Q: What is the target?

A: It is bis(5'-nucleosyl)-tetraphosphatase [asymmetrical] from Macrostomum lignano, or possibly one domain of it.

Q: The design is a helical minibinder of 83 residues, and these are the sequences.

Target: MSPAVAASGIVIYRTVSAGVQYLLLHATIEEGLWTPPKGHVDPGEDLRQCAIRETVEECGLKEGADYRLVPDWVHAVSYVAFGKQKSVTYYLGQMSNPDAPIRLSDEHKDFAWCSIERAKELVKFKESIEVLQSAHQYIADMTAKSR

Starting binder: SREAKRRELPALARAEREMPPEQQEQARRLRQQIAAARQAGDAERFISALEQLAELFSGSPGVARFIRNRAEETRREMAEDQQ

Predicted structure:
């Protein structure tokens, strides 16, 4: 099995009075498909560059201005689509301003800021649930260490 | 502003909202078929449903091309051998 075309994205979260919320984008073409922002690596790009670029393209959020990548969390998942091995590598991004506007591209028709439980319901796939749960646990651990 | 945000909706969503209700329902059914085909691992059904959806958007050429590009990408992946 050959390596698949690499993809990457960012689990974007914000913290509001009700708790931690995750950004999910609703795909335009596939009914019921919700994911964090993600996409395929372009020539000359590494996974981190790809994730940052796709986040700007798909939801308008700019690294530094709108969110910061959280250090030391990277989560790769693998799955099969149409008989082909696929992989997506996720980074974790914390919103600086929880109310920063979301500007969607043609690839998505809606977005939602979701609690962990709602996010797990929307993404449905085991691999995506594992990513979100890993990020959620990491945020909880990071918050506990900082007191 | 809220009004400016609504006016920046993706072109596909705007074009679909302007369709007659019957065509909006057809588009919804095709998107469900696309999702079901992906879940079933059925590339031929996936591509066929995408092409039908693109045809429904023939009055919006940019939207139609966006949808067809997805079908072409899948077709290329299926034509390539993997080791």
């Amino acid at each position: 099995m050959s390596p698949a075309v690499a993809a990457s994205g960012i689990v974007i979260y914000r913290t509001v009075s009700a708790g931690v919320q995750y950004l999910l984008l609703h795909a335009t073409i596939e009914e019921g498909l919700w994911t964090p922002p993600k996409g395929h690596v372009d020539p000359g790009e590494d996974l981190r560059q790809c994730a940052i670029r796709e986040t700007v393209e798909e939801c308008g959020l700019k690294e530094g201005a709108d969110y910061r990548l959280v250090p030391d969390w990277v989560h790769a998942v693998s799955y099969v689509a149409f008989g082909k091995q696929k992989s997506v590598t996720y980074y974790l991004g914390q919103m600086s301003n929880p109310d920063a506007p979301i500007r969607l591209s043609d690839e998505h028709k809606d977005f939602a800021w979701c609690s962990i439980e709602r996010a797990k319901e929307l993404v449905k796939f085991k691999e995506s649930i594992e990513v979100l749960q890993s990020a959620h646990q990491y945020i909880a651990d990071m918050t506990a260490k900082s007191r | 502003s809220r009004e400016a945000k609504r006016r920046e909706l993706p072109a596909l969503a705007r074009a679909e909202r302007e369709m007659p209700p019957e065509q909006q329902e057809q588009a919804r059914r095709l998107r469900q078929q696309i999702a079901a085909a992906r879940q079933a691992g059925d590339a031929e059904r996936f591509i066929s449903a995408l092409e039908q959806l693109a045809e429904l958007f023939s009055g919006s050429p940019g939207v139609a091309r966006f949808i067809r590009n997805r079908a072409e990408e899948t077709r290329r992946e299926m034509a390539e051998d993997q080791q």

Where is the site?

A: It consists mostly of target loops, around Thr28 to Gly32, Phe82, Leu104 to His108, and Phe125, with neighbouring strand residues such as Lys84 and Lys86. All structures and outcomes here are predictions from a structural model, plausible but unverified by measurement.

Q: Each trial modifies the incumbent, the best binder so far. If you tried E8L+E77D, what would you anticipate for binding?

A: A large predicted decline, so the starting design stays. Binder Glu8, in a loop, has no steady contact, while Glu77 in helix 4 makes a salt bridge with target Lys86 and a backbone hydrogen bond with Lys84. The shorter aspartate might not reach, but the variant cannot be placed reliably on the target, and neither substitution can be blamed alone.

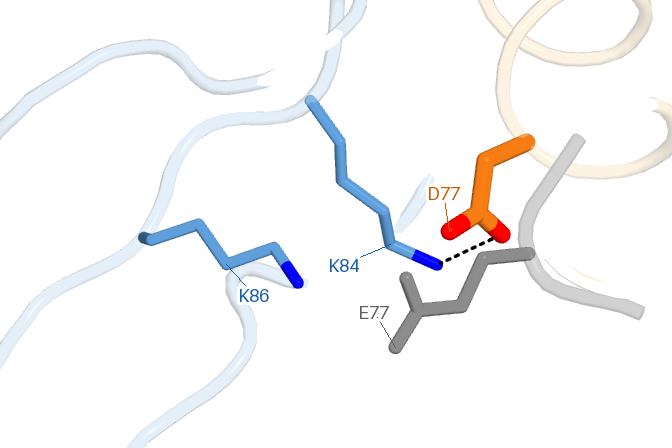
E77D beside target Lys84 and Lys86, with the old side chain gray, the new one orange and target residues blue. Each close-up shows one of several predicted models, with close polar atoms joined by dashes; a bond that most other predictions lack is treated as absent in the text.

Q: Tighter or looser predicted binding after F46Y?

A: Much tighter, and this becomes the incumbent. Binder Phe46, in helix 3, rests against target Phe82. Tyrosine preserves that aromatic contact and adds a hydrogen bond to target Glu30. The gain probably comes from one side chain satisfying both a hydrophobic and a polar neighbour.

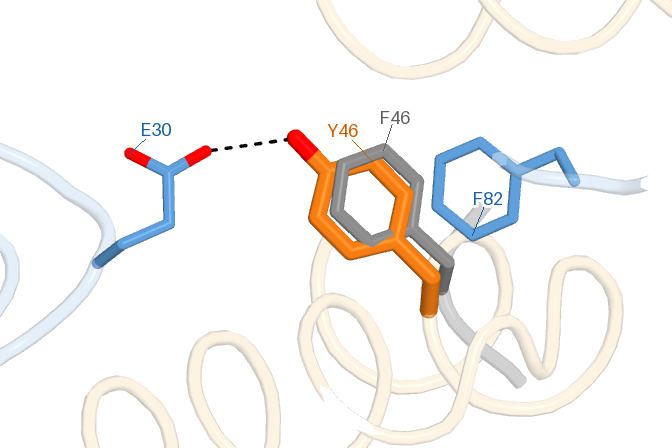
F46Y with target Glu30 and Phe82.

Q: True or false: R70F weakens predicted binding.

A: True, and greatly, so it is dropped. Binder Arg70, in helix 4, forms a salt bridge with target Glu30. Phenylalanine lies against target Ile29 instead, and binder Pro10 and Arg38 lose some contacts. Hydrophobic packing seems a poor exchange for a positive charge beside this acidic loop.

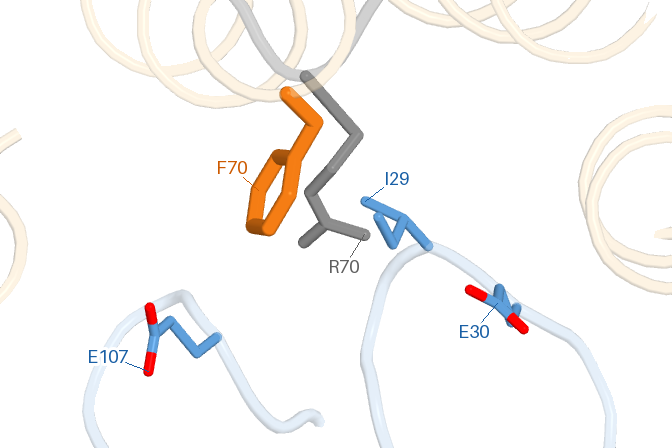
R70F with target Ile29, Glu30 and Glu107.

Q: What would you expect for binding from Q39F?

A: A predicted improvement, which is carried forward alongside Tyr46. Binder Gln39, in helix 2, only grazes target Phe125, whereas phenylalanine settles against it. Pairing two aromatic side chains likely buries nonpolar surface that glutamine leaves exposed.

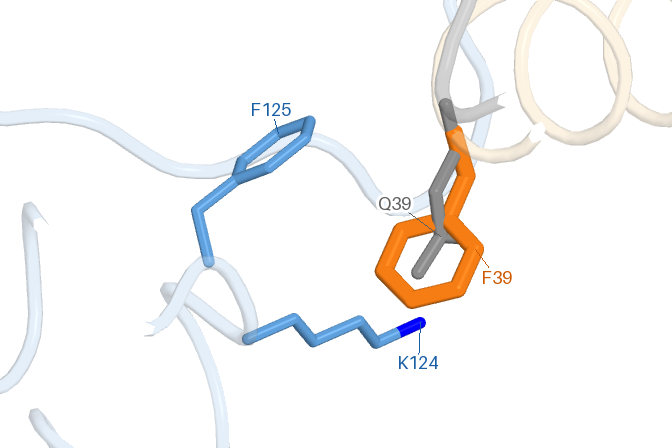
Q39F with target Lys124 and Phe125.

Q: Does T74V tighten or loosen binding in the model?

A: It loosens it, and the incumbent stands. Threonine and valine at this helix 4 position both touch target Phe82, so the contacts do not explain the result. The two are similar in shape, which leaves threonine's hydroxyl as a possible factor.

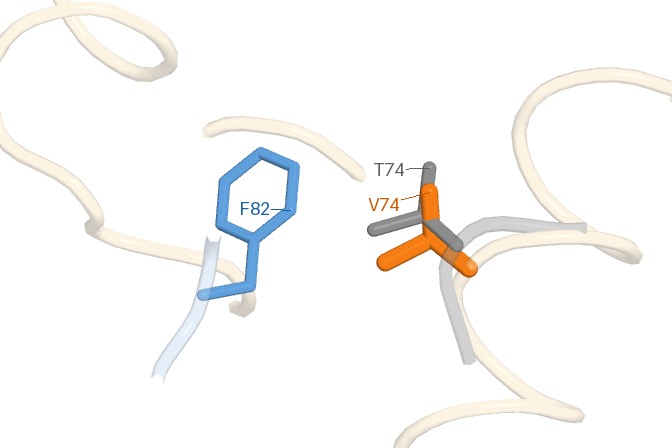
T74V with target Phe82.

Q: True or false: M78L makes for a weaker binder.

A: False; predicted binding barely shifts, and Met78 stays. This helix 4 residue only brushes target Lys84, and leucine brushes both Lys84 and Phe82. Neither appears close enough to contribute much.

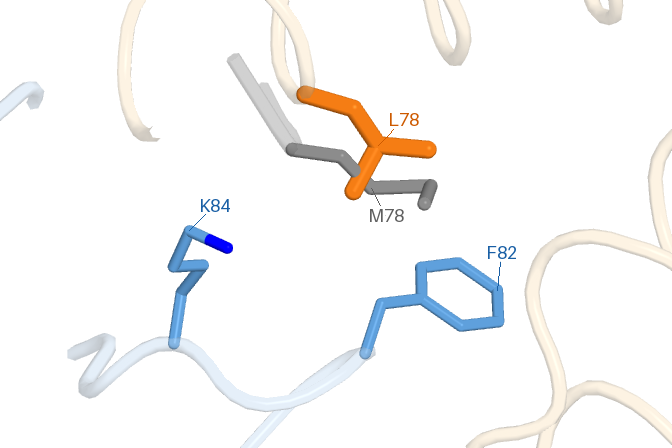
M78L with target Phe82 and Lys84.

Q: Suppose you tried A11I+I34T. What would happen to binding?

A: It is predicted to decline, so neither is kept. In helix 1, binder Ala11 makes a backbone hydrogen bond with target Asp106, which isoleucine replaces with simple packing. In helix 2, Ile34 covers target Ile29 and Glu30, while the smaller, more polar threonine reaches only Ile29. Either loss could be responsible.

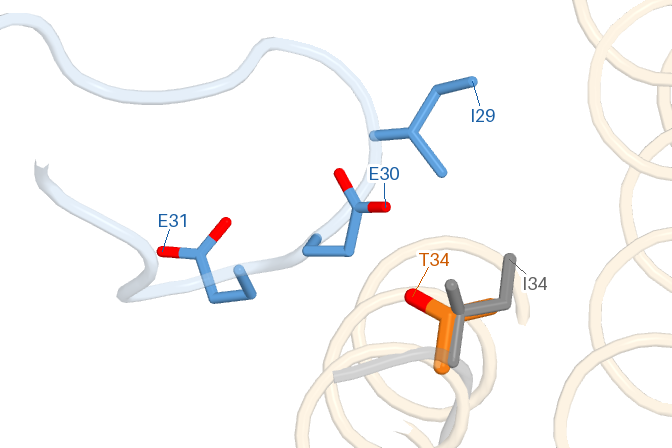
I34T with target Ile29, Glu30 and Glu31.

Q: Tighter or looser after R70G?

A: Looser in the prediction, and Arg70 is retained. In this incumbent the arginine lies against target Ile29 and pairs with both Glu30 and Glu107. Glycine holds no steady contact, the binder shifts, and its residues 10 to 12 lose contacts despite new salt bridges from its Arg2. Both replacements for Arg70 remove the charge and fare worse, suggesting that it helps position the binder.

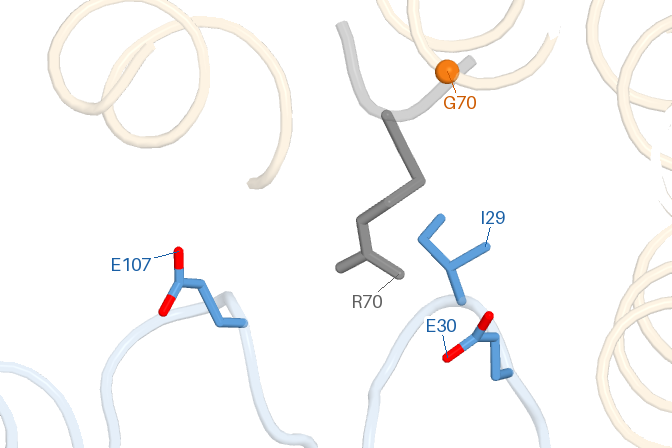
R70G with target Ile29, Glu30 and Glu107.

Q: True or false: R31F is expected to weaken binding.

A: True, by a wide margin, and it is discarded. Binder Arg31, in helix 2, touches target Ile29 and holds Glu31 through both a salt bridge and a backbone-to-backbone hydrogen bond. Phenylalanine keeps only the Ile29 contact, and binder Ile34 loses touch with target Glu30. The hold on Glu31 apparently outweighs any repulsion between arginine and nearby target Lys109.

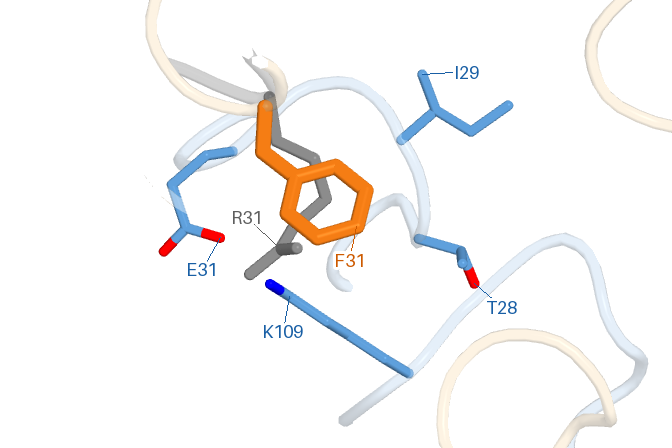
R31F with target Thr28, Ile29, Glu31 and Lys109.

Q: What outcome would you anticipate for A11L+D81Y?

A: A decline in predicted binding, leaving the incumbent in place. Binder Leu11 keeps alanine's backbone hydrogen bond with target Asp106. In helix 4, Asp81 skims target Lys84, while tyrosine rests on Gly83. These contacts offer no clear explanation. Both trials that enlarge Ala11 fare worse, but each includes a second substitution.

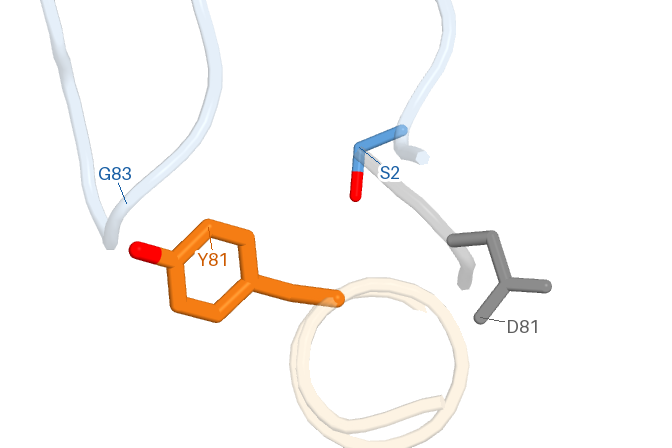
D81Y with target Ser2 and Gly83, the old binder laid onto the new pose.

Q: Is modelled binding tighter or looser with D42E?

A: Neither, really, so Asp42 remains. It sits in the binder's loop between helices 2 and 3, at the fringe of target Phe82. Glutamate has the same charge, and its extra length brings no firmer contact.

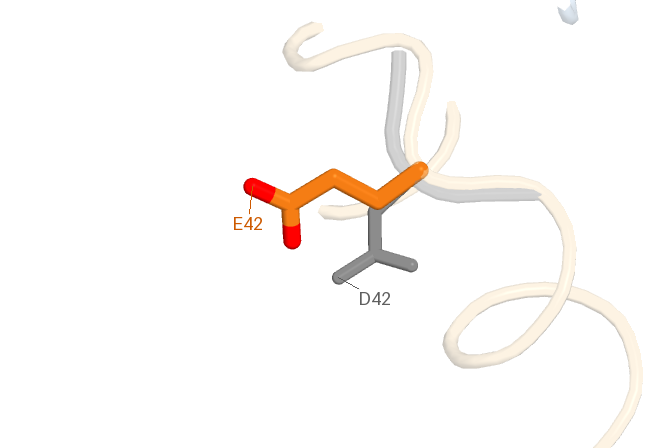
D42E, with no target residue close enough to be drawn.

Q: True or false: M78V weakens binding.

A: False; the prediction hardly moves, and the incumbent is unchanged. Methionine's faint contact with target Lys84 gives way to an equally faint one between valine and target Phe82. As with leucine, this helix 4 position seems indifferent to the shape of its hydrophobic side chain.

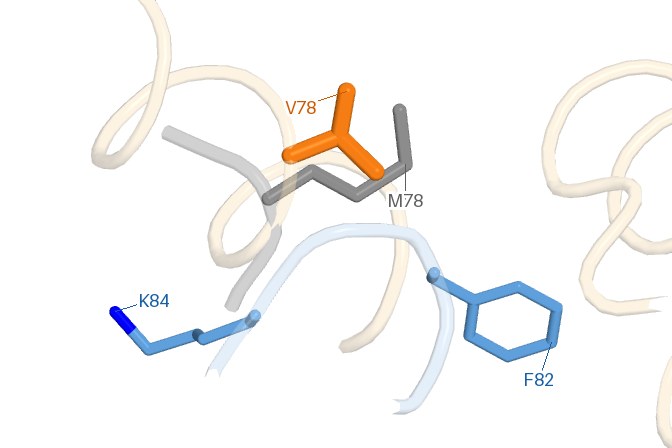
M78V with target Phe82 and Lys84.

Q: If you tried A35E, how would binding respond?

A: With a steep predicted decline, so it is not adopted. Binder Ala35, in helix 2, fits against target Glu30 and Glu31. Glutamate still touches Glu30 and gains a hydrogen bond to the backbone of target Gly32, but the binder shifts and its Pro10 and Arg38 lose contacts. A larger, negative side chain probably both crowds and repels this acidic loop.

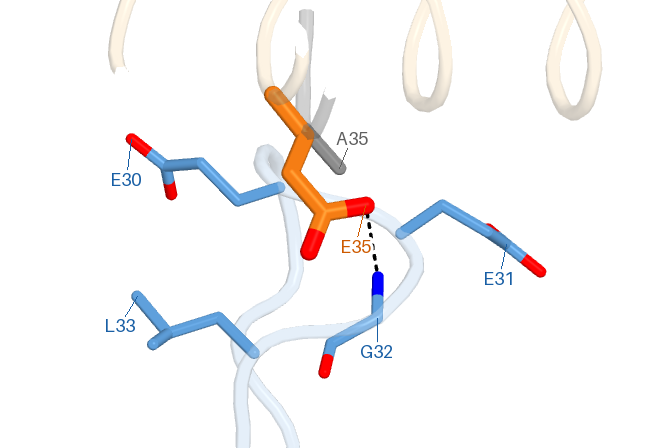
A35E with target Glu30, Glu31, Gly32 and Leu33.

Q: Tighter or looser after A15V+A35G?

A: Tighter, the model predicts, and both join the incumbent. Binder position 15, in helix 1, has no steady target contact before or after. Gly35 barely meets target Glu30 and Glu31, yet binder Phe39 gains contacts with target Gly32 and Leu33, and Tyr46 now also packs against Glu30. Binder Arg38 gives up its Glu30 salt bridge and its contact with Leu33. Removing alanine's methyl group may let the aromatics settle in, though valine could also help by stabilizing the binder; the two effects cannot be separated.

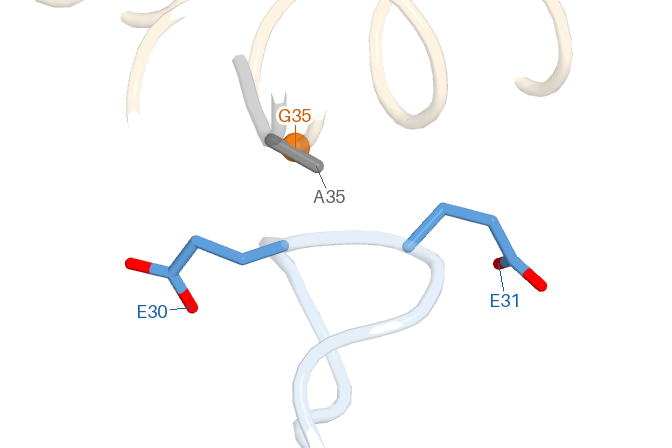
A35G with target Glu30 and Glu31.

Q: True or false: A37M lowers predicted affinity.

A: False; it is about the same, and Ala37 stays. Either side chain at this helix 2 position only grazes target Phe82. Binder Arg70 and Met78 pick up contacts with target Ile29 and Lys84, respectively, without evident benefit.

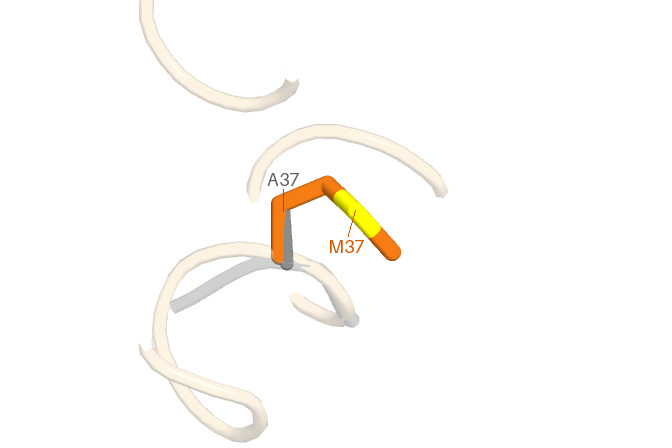
A37M, with no target residue close enough to be drawn.

Q: What would you anticipate from F66V?

A: A decline in predicted binding, so Phe66 is kept. From helix 4, its ring spans target Ile29 and Glu107, while valine makes no steady contact. Binder Pro10 also loses target Thr28, and Ala11 loses its hydrogen bond with target Asp106. The ring likely fills a gap and steadies the neighbouring contacts.

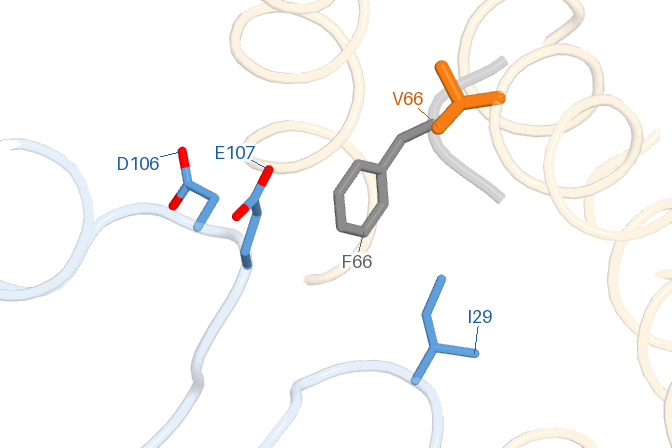
F66V with target Ile29, Asp106 and Glu107.

Q: Tighter or looser with D42Y?

A: Neither, according to the model, and the incumbent stands. Like aspartate and glutamate, tyrosine in this binder loop scarcely reaches target Phe82. An aromatic ring presumably helps only where it can get close to a partner.

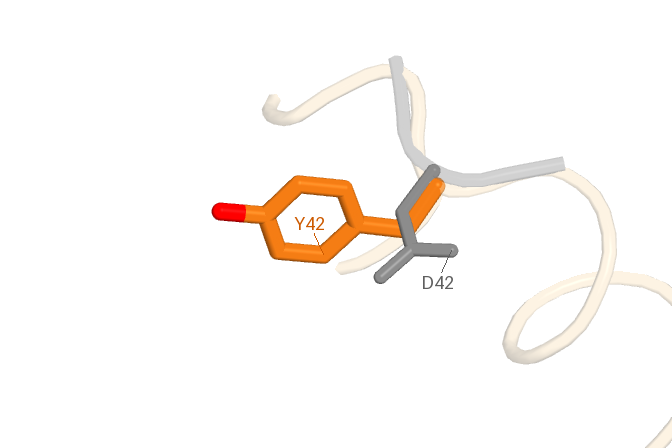
D42Y, with no target residue close enough to be drawn.

Q: Which design is best overall?

A: The one carrying A15V+A35G+Q39F+F46Y. It is predicted to bind far better than the starting design, with a confidently modelled interface.

Final binder: SREAKRRELPALARVEREMPPEQQEQARRLRQQIGAARFAGDAERYISALEQLAELFSGSPGVARFIRNRAEETRREMAEDQQ

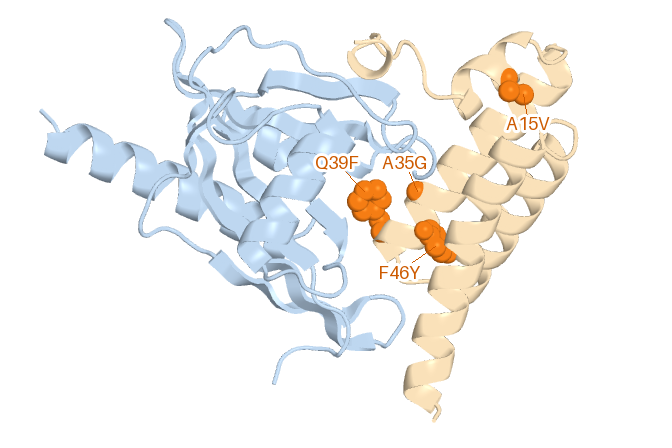
The whole final complex, with the target pale blue, the binder pale orange and side chains that differ from the start as orange spheres.

Q: What does this target want from a binder?

A: The predictions favor positive and hydrogen-bonding groups around its acidic loop: binder Arg31 for target Glu31, and Arg70 and Tyr46 for target Glu30. They also favor aromatic rings on its hydrophobic residues, with binder Tyr46 against target Phe82, Phe39 against Phe125, and Phe66 against Ile29.

Binder position 35 seems best kept small and uncharged, with glycine favored in the company of Val15, and threonine is preferred to valine at 74. Ala11, Ile34 and Glu77 are worth keeping, though the evidence comes only from paired substitutions. Positions 37, 42 and 78 tolerate the replacements tried but gain nothing.

The changes to avoid are removing the charge of Arg31 or Arg70, shrinking Phe66, and pushing an acidic side chain into the target's Glu30 and Glu31.